# A nanobody against a fungal 3,4-dihydroxy-2-butanone 4-phosphate synthase

An arginine near the end of a helix marks this site, just ahead of a loop containing a glycine and consecutive prolines. The target was 3,4-dihydroxy-2-butanone 4-phosphate synthase from Basidiomycota, an enzyme of riboflavin biosynthesis, and the binder was a 112-residue nanobody. All structures and binding outcomes here were computed, and none was measured.

Target sequence: MSTSTSARTKKAPTRVRNTSAGHGHGATPPASTTSSSSATALATASASASASASSAPSTQGAEEHWQLDSIEDALVDIRRGEFVVVVDDMDRENEGDLIIAAHNISTEQMAWLIRHSSGYICICLPAQRLEELDIKMMVEDNQDKNKTAYTVTVDYRHGTTTGISAHDRALTAVKLTDPSSTAADFSRPGHLVPLRAVDGGVLARKGHTEASIDLCRLAGLPPAGIICELVKADDPMGSMARRDDCFKFARDWGLKMISIEQIEQYRKQKGL

Starting nanobody: EVQLVESGGGLVQAGGSLRLSCVASGITISNNIMAWYRQPPGNERDWVATIAGDTTDYADSVKGRFTVSRDNAKNTLYLQMNSLEPEDTATYYCWDTDNFIWGQGTLVTVSS

This is the structural model for those sequences.
Amino acid sequence: MSTSTSARTKKAPTRVRNTSAGHGHGATPPASTTSSSSATALATASASASASASSAPSTQGAEEHWQLDSIEDALVDIRRGEFVVVVDDMDRENEGDLIIAAHNISTEQMAWLIRHSSGYICICLPAQRLEELDIKMMVEDNQDKNKTAYTVTVDYRHGTTTGISAHDRALTAVKLTDPSSTAADFSRPGHLVPLRAVDGGVLARKGHTEASIDLCRLAGLPPAGIICELVKADDPMGSMARRDDCFKFARDWGLKMISIEQIEQYRKQKGL
Amino acid sequence: EVQLVESGGGLVQAGGSLRLSCVASGITISNNIMAWYRQPPGNERDWVATIAGDTTDYADSVKGRFTVSRDNAKNTLYLQMNSLEPEDTATYYCWDTDNFIWGQGTLVTVSS
């Protein structure tokens, strides 16, 4: 069928911005109120998600066709702290991940991610950052088929309880990107899963780990991304989303959808 | 050893201008994706501007007033800030995205 439902009844949560509109700091005090409003707005924003989504027109009698968004448009969303759907090659994982910058992810955004993903939420970090924080590989002999570089899980120690809540995992993610954090600020094991990105990003390894780092880097943000695989919407068996499912999800929630190959080509073209 | 050092902050009246500098030592920043951030008092650190290769981008609140640039011979990143407003009051930080390094910050105070 054509693109999404005509009304676009959903909107992924966006980070409530501190004041950047040239007004005083007045909008900032509502950050805690706005965080509550963002949680409430998530429920209400599901009715109005279409405004910024860029869905390529898809028209046909009985067939619809999805198109990927541009990297430059996706970078705008990443820089603003919004989710992007990133798909890989069908020969690799044939999966789509939700990706968001880690440095300022909110509790509401983490909660939304938990509800719409596999729930095995990872933070992708450069090898140097993991070394600085003394976060070690989960196992010596990596038996994962794609050689995904799982490290020991971590929780931030301060202002958290058990570490598993959306609040605690969001705080842990933010603090992993905070240059003032030290190795002693994190307990091991924990409930957020760091992944070691290969130096060189997608030009060196074509995985979602490296894609998330590259997107954050290209956006001028701390090079750390939160990723988690999309599950198929409304499937009571919890099956994984494939490309068509990912496209429908992106359109339904007003998110950009890109591929790892596009990121690779963009970097080559720009010399970045 | 490896560090980014910002300078050029200070007190300026609304409508005025300042030029911030960020000098890198121990690394070369000429091919790096560099950015400026700012942290208003009591607030989170906010993105201001990015320079990547020949491409620059700016937060909406500063577009048209601020210009990021760099001088590779001096290994220095700049932020030219014009038409300053009291809302621009913040500590400004230089960020090297490729090396995951923050500067120590320079305070800009814009008085009305």
């Amino acid at each position: 069928m054509s693109t999404s439902t005509s009304a676009r009844t959903k909107k992924a949560p966006t980070r409530v911005r501190n004041t950047s509109a040239g007004h005083g700091h007045g909008a900032t005090p509502p950050a805690s109120t706005t965080s509550s409003s963002s949680a409430t707005a998530l429920a209400t924003a599901s009715a109005s998600a279409s405004a910024s989504a860029s869905s390529a027109p898809s028209t046909q009698g009985a067939e619809e066709h999805w198109q990927l968004d541009s990297i430059e448009d996706a970078l705008v969303d990443i820089r603003r702290g919004e989710f992007v759907v990133v798909v890989d090659d069908m020969d690799r994982e044939n999966e789509g991940d939700l990706i968001i910058a880690a440095h300022n992810i909110s509790t509401e955004q983490m909660a939304w991610l938990i509800r719409h993903s596999s729930g095995y939420i990872c933070i992708c970090l450069p090898a140097q950052r993991l070394e600085e924080l003394d976060i070690k590989m989960m196992v010596e002999d990596n038996q994962d088929k794609n050689k995904t570089a799982y490290t020991v899980t971590v929780d931030y120690r301060h202002g958290t309880t058990t570490g598993i809540s959306a609040h605690d995992r969001a705080l842990t993610a933010v603090k992993l990107t905070d240059p003032s954090s030290t190795a002693a600020d994190f307990s091991r094991p924990g409930h957020l899963v760091p992944l070691r990105a290969v130096d060189g990003g997608v030009l060196a390894r074509k995985g979602h780990t490296e894609a998330s780092i590259d997107l954050c880097r290209l956006a001028g943000l701390p090079p750390a991304g939160i990723i988690c695989e999309l599950v198929k919407a409304d499937d009571p068996m919890g099956s994984m989303a494939r490309r068509d499912d990912c496209f429908k999800f992106a359109r339904d929630w007003g998110l950009k959808m890109i591929s790892i190959e596009q990121i690779e080509q963009y970097r080559k073209q720009k010399g970045l | 050893e490896v560090q980014l050092v910002e300078s050029g902050g200070g007190l300026v009246q609304a409508g005025g201008s300042l030029r911030l500098s960020c000098v890198a030592s121990g690394i070369t920043i000429s091919n790096n994706i560099m950015a400026w951030y700012r942290q208003p008092p009591g607030n989170e650190r906010d993105w201001v501007a990015t320079i990547a290769g020949d491409t620059t981008d700016y937060a909406d609140s500063v577009k048209g007033r601020f210009t990021v640039s760099r001088d590779n011979a001096k290994n220095t990143l700049y932020l030219q800030m014009n038409s300053l407003e009291p809302e621009d009051t913040a500590t400004y930080y230089c960020w090297d995205t490729d090396n995951f390094i923050w500067g120590q910050g320079t305070l800009v105070t814009v008085s009305s």

Numbering runs sequentially along each chain, without an antibody scheme. Every replacement was made in the binder, on the best design so far.

## The CDR2 edge and the target's arginines

Versus the starting design, the A52L candidate was predicted to be a much weaker binder. In CDR2, alanine had rested against the target's C-terminal L272. With leucine, no reliable binding pose emerged, suggesting too little room for a larger side chain.

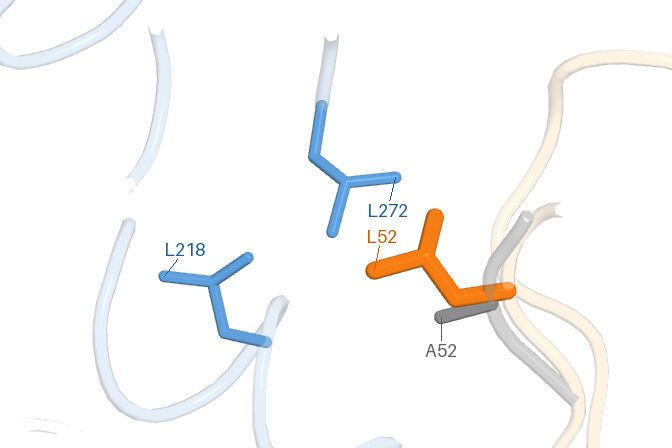
A52L laid onto the earlier pose near target L218 and L272, with the old side chain gray, the new one orange and target residues blue. Here and below, any dashes link polar atoms that lie close in one sampled model; the description keeps to bonds found in a majority of the models.

The D57N/D98E candidate had increased predicted affinity and became the best design so far. In CDR2, residue 57 gave up its salt bridge to target R79 and only grazed it. In CDR3, the longer E98 kept the salt bridge to target R217 and also lay against that residue. The pose shifted: binder T50 reached target G220 and binder F100 reached target P126 and A224, while binder D60 lost its salt bridge to target R80. This candidate alone could not apportion the credit.

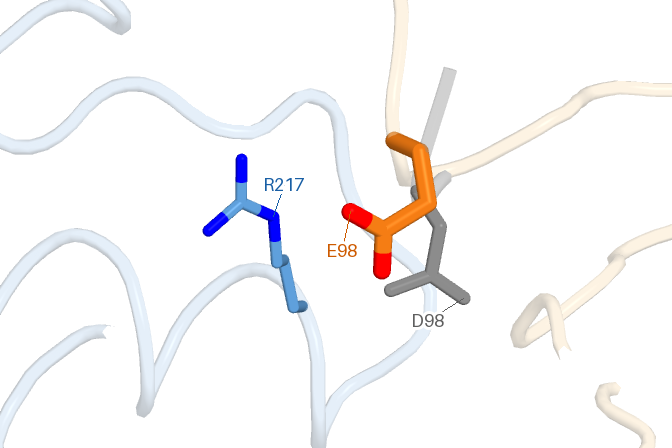
D98E beside target R217.

For the T50F candidate, predicted binding deteriorated sharply. The CDR2 threonine had sat against target G220, and phenylalanine yielded no dependable pose. Its ring probably could not fit so close to the loop's backbone.

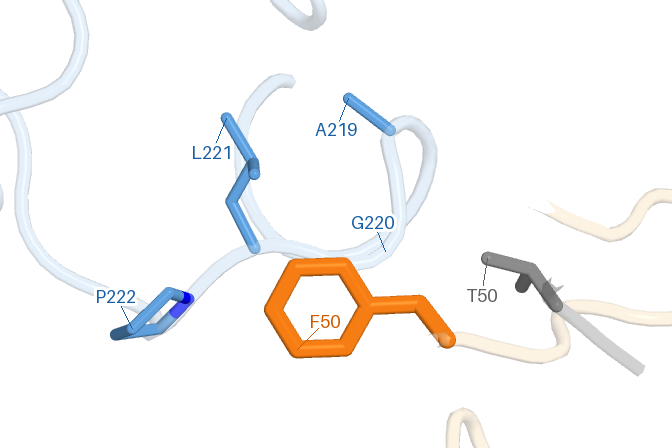
T50F beside target A219, G220, L221 and P222.

In the E98Q candidate, modelled recognition of the target was far poorer than in the best design so far. Glutamine, similar in size but neutral, lost the salt bridge and only brushed target R217 and Q128. The pose moved, and binder F100 lost target P222 and A224. The charge at position 98 appeared to matter.

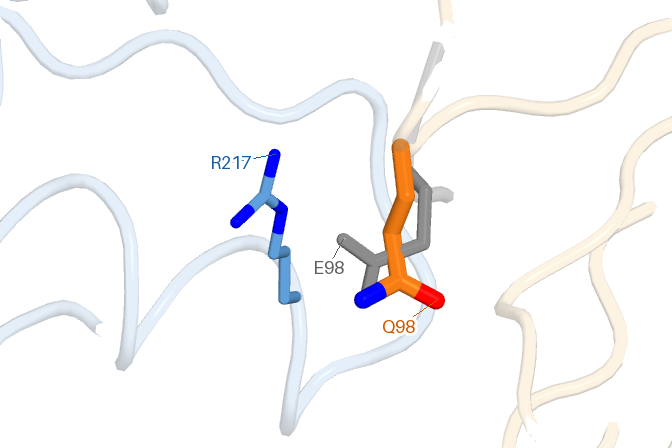
E98Q beside target R217.

Under N57M/E98D, binding was predicted to be much worse. Methionine replaced an asparagine that skimmed target R79, while aspartate shortened the acid paired with target R217. No credible pose remained to show which change was responsible.

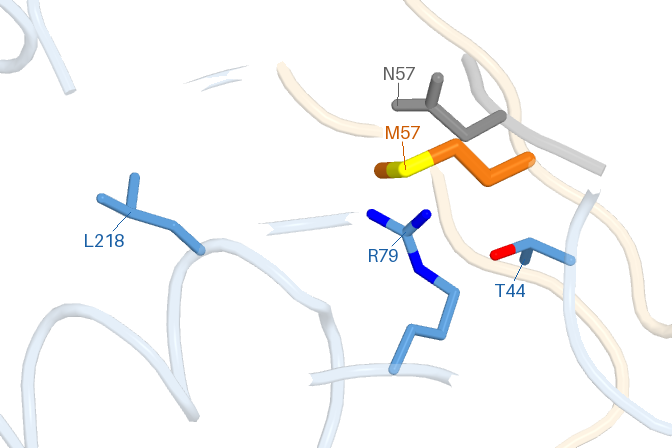
N57M near target T44, R79 and L218.

Versus the best design so far, A52S/T97S was also expected to bind far more weakly. Alanine had touched target L272, and the CDR3 threonine had lain against target R217 and G220. Both replacements reduced nonpolar character, but the pose was too uncertain to blame either one.

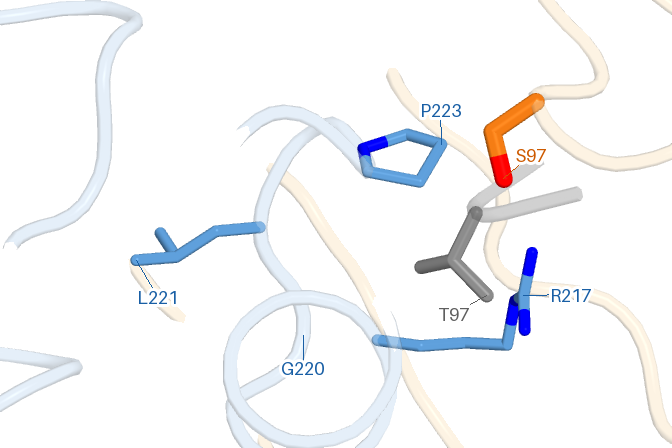
T97S near target R217, G220, L221 and P223.

## CDR3 and the glycine loop

The N99H candidate showed increased computed affinity and was carried forward. Asparagine and histidine alike made only glancing contact from CDR3 with target Q128 and P223, so the contacts did not explain the gain.

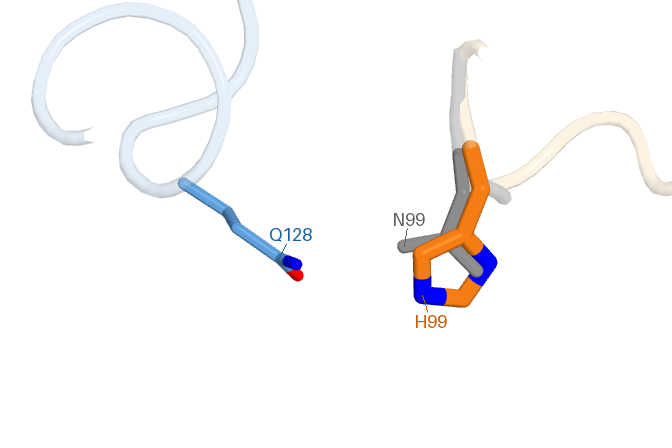
N99H beside target Q128.

For the A35S candidate, predicted binding improved, making it the best design so far. The CDR1 alanine had simply touched target G220, whereas serine hydrogen-bonded to its backbone. A small hydroxyl plausibly suited a glycine, whose backbone has no side chain shielding it. Binder E44 also gained a hydrogen bond to target N18, and binder N57 and W95 settled against target R79 and P179 respectively, although binder F100 lost target P222.

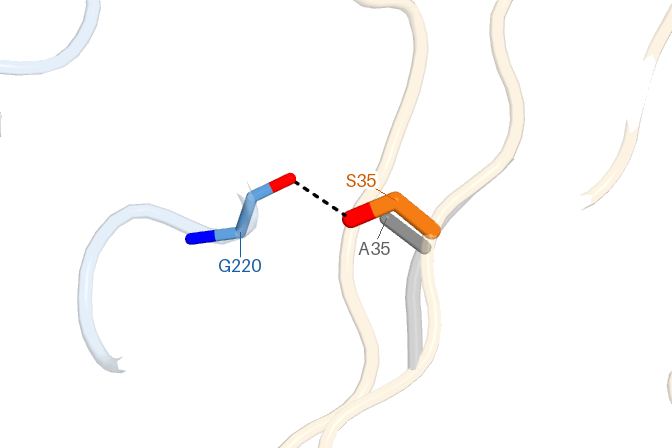
A35S beside target G220.

In the E98D candidate, predicted recognition was far poorer. Aspartate retained the salt bridge to target R217 but no longer lay along it. The pose shifted, and binder E44 lost its hydrogen bond to target N18. Taken with E98Q, this suggested that position 98 needed glutamate's reach as well as its charge.

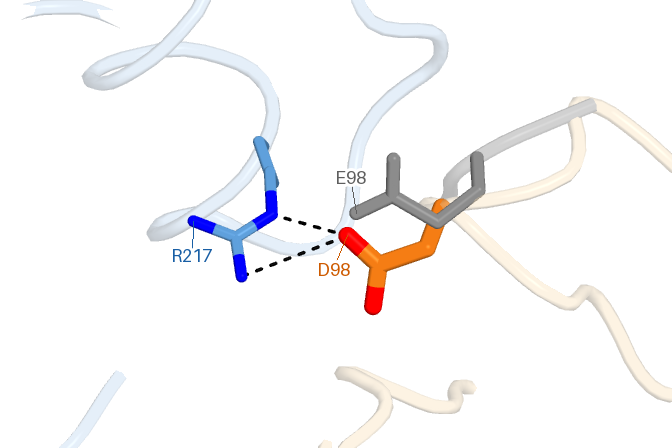
E98D beside target R217.

Under T97K/F100Y, modelled binding was much worse, with no trustworthy pose. Lysine brought a long, positive side chain next to target R217. Tyrosine added a hydroxyl to the CDR3 ring that had nestled among target P126, R129, T177 and P223. Repulsion or crowding was plausible, but neither replacement was tested alone.

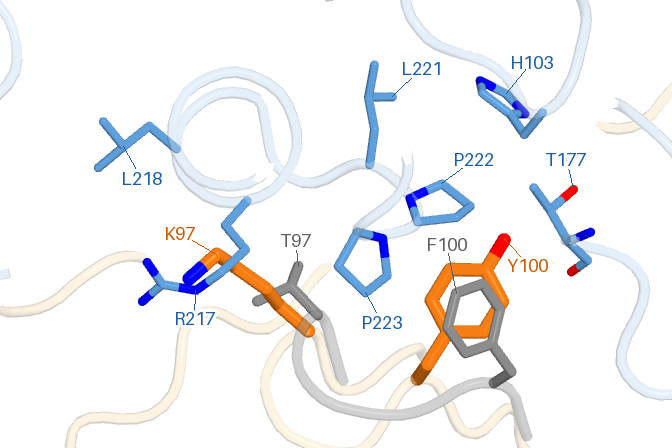
T97K/F100Y laid onto the earlier pose near target T177, R217, P222 and P223.

## The helix end and the target's C-terminus

Versus the best design so far, G53I was predicted to bind far more weakly. The CDR2 glycine had only grazed target L272, and isoleucine left the pose unresolved. Its branched side chain may have crowded the target's tail or strained the binder's loop.

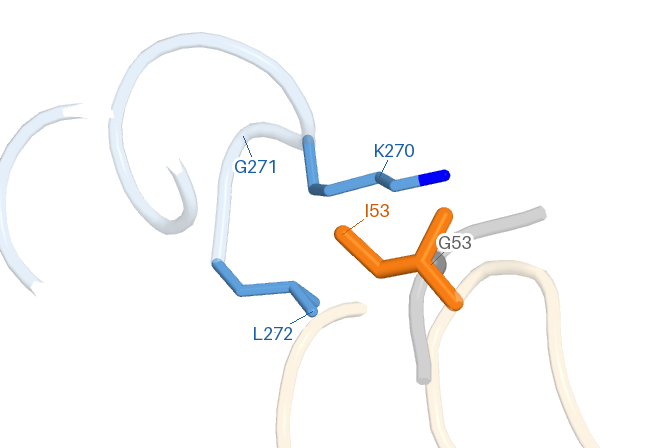
G53I near target K270, G271 and L272.

The I33W candidate had greatly decreased predicted affinity. In CDR1, isoleucine had made a hydrophobic contact with target L218. Tryptophan gave no convincing pose, probably because it was too bulky for that spot.

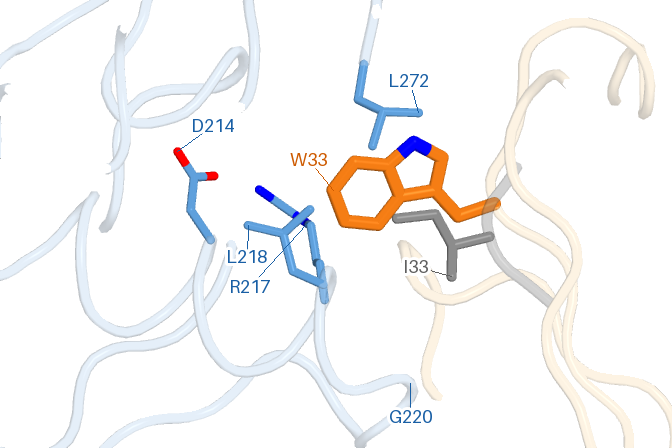
I33W near target D214, R217, L218 and L272.

For the A52G candidate, binding was computed to deteriorate, though less steeply. Without the methyl group, residue 52 hardly reached target L272, and binder E44 lost its hydrogen bond to target N18. Alongside A52L, this suggested that alanine was about the size the space allowed.

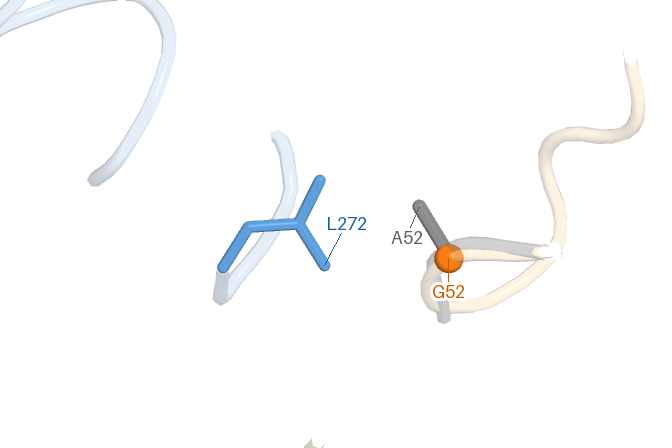
A52G beside target L272.

## The proline patch and the neighbouring backbone

In the F100H candidate, expected recognition was far poorer, and the binder could not be placed reliably. The smaller, more polar histidine probably made a poor substitute for phenylalanine against target P126, R129, T177 and P223.

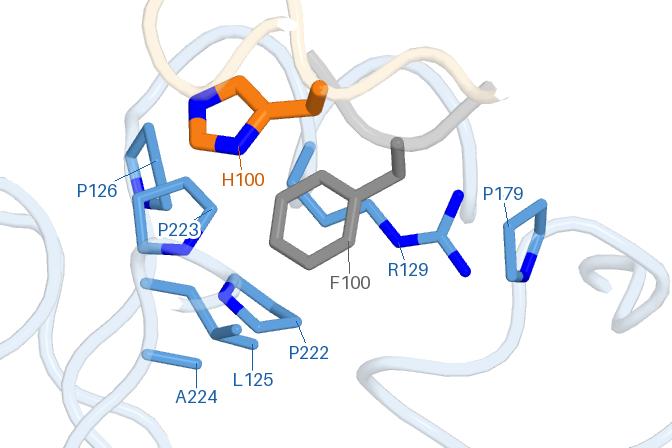
F100H laid onto the earlier pose near target P126, R129, P222 and P223.

Under S35F/T97I, predicted binding was much worse, again without a dependable pose. Phenylalanine removed the hydroxyl that had bonded to target G220, and isoleucine enlarged the residue against target R217 and G220. Either could have crowded the loop.

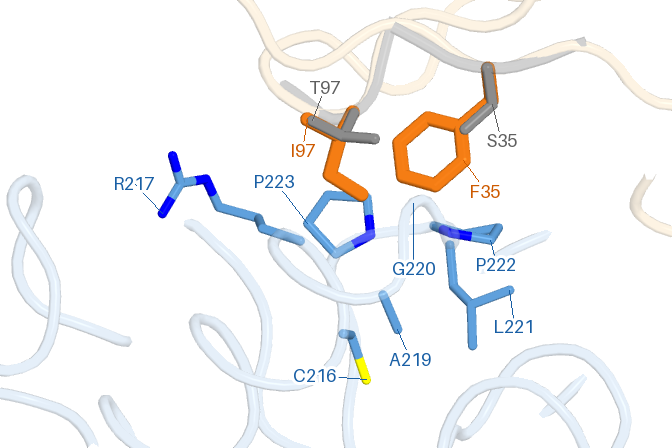
S35F/T97I laid onto the earlier pose near target R217, G220, L221 and P222.

Versus the best design so far, T50V was predicted to be the weaker binder. Valine, shaped like threonine, still touched target G220. Binder S35 and F100 gained contact with target G220 and P222 respectively, while binder W95 lost target P179. Threonine had shown no hydrogen bond to the target, so the contacts left the preference unexplained.

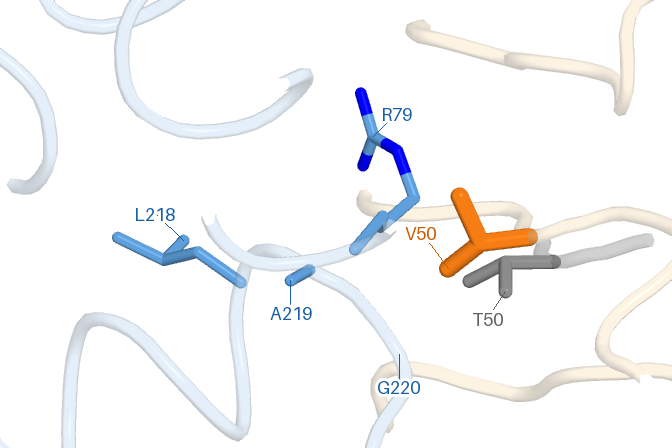
T50V near target R79, L218, A219 and G220.

The F100L candidate had sharply decreased modelled affinity. Leucine kept target P126 and P223 and picked up Q128, but lost R129 and T177. Binder E44 and A52 parted from target N18 and L272 respectively. New contacts from binder Y37 and W47 to target L221, and a hydrogen bond from binder T50 to the target's A219 backbone, did not compensate. With F100H, this suggested a need for a ring that was both flat and nonpolar.

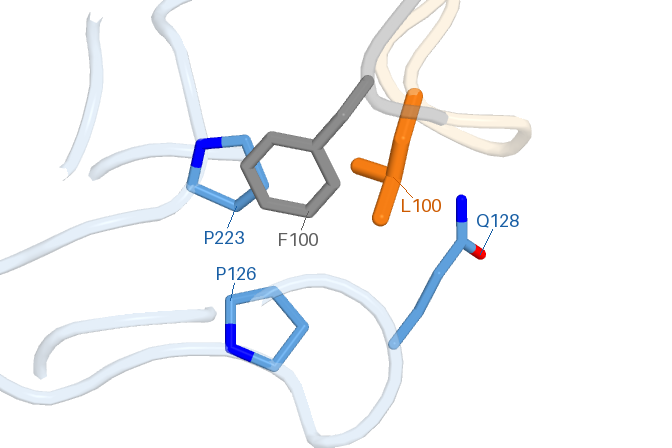
F100L near target P126, Q128 and P223, with the old binder laid onto the new pose.

## What the target wants

The best design overall carried A35S/D57N/D98E/N99H. It was predicted to bind far better than the start, with a confidently modelled interface.

Final nanobody: EVQLVESGGGLVQAGGSLRLSCVASGITISNNIMSWYRQPPGNERDWVATIAGDTTNYADSVKGRFTVSRDNAKNTLYLQMNSLEPEDTATYYCWDTEHFIWGQGTLVTVSS

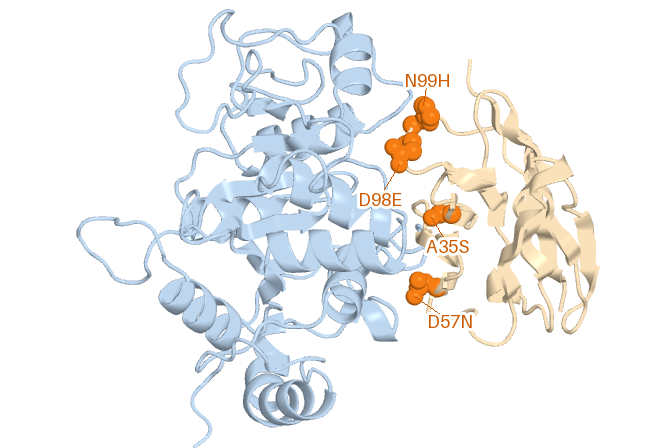
The final complex, with the target pale blue, the binder pale orange and side chains that differ from the start as orange spheres.

The predictions favored a close fit around target R217 and G220. On the binder, that meant glutamate at 98 for the arginine, serine at 35 bonding to the glycine's backbone alongside Y37, and threonine at 50. Binder T97 also sat there, though its replacements were never tested alone. The target's patch around P126 and P223 favored phenylalanine at 100, L218 favored isoleucine over tryptophan at 33, and L272 favored alanine at 52 with glycine at 53. Histidine at 99 helped for unclear reasons, and asparagine at 57 was never assessed separately.

Untested binder residues completed the modelled interface. E44, D46 and D60 formed salt bridges with target R15, R17 and R80 respectively, W47 lay against target R79, and W95 and W102 met target P179.

The predictions argued against added bulk at binder positions 33, 50, 52 and 53, against removing the methyl at 52 or the hydroxyl at 50, against shortening or neutralizing E98, and against trading F100 for histidine or leucine.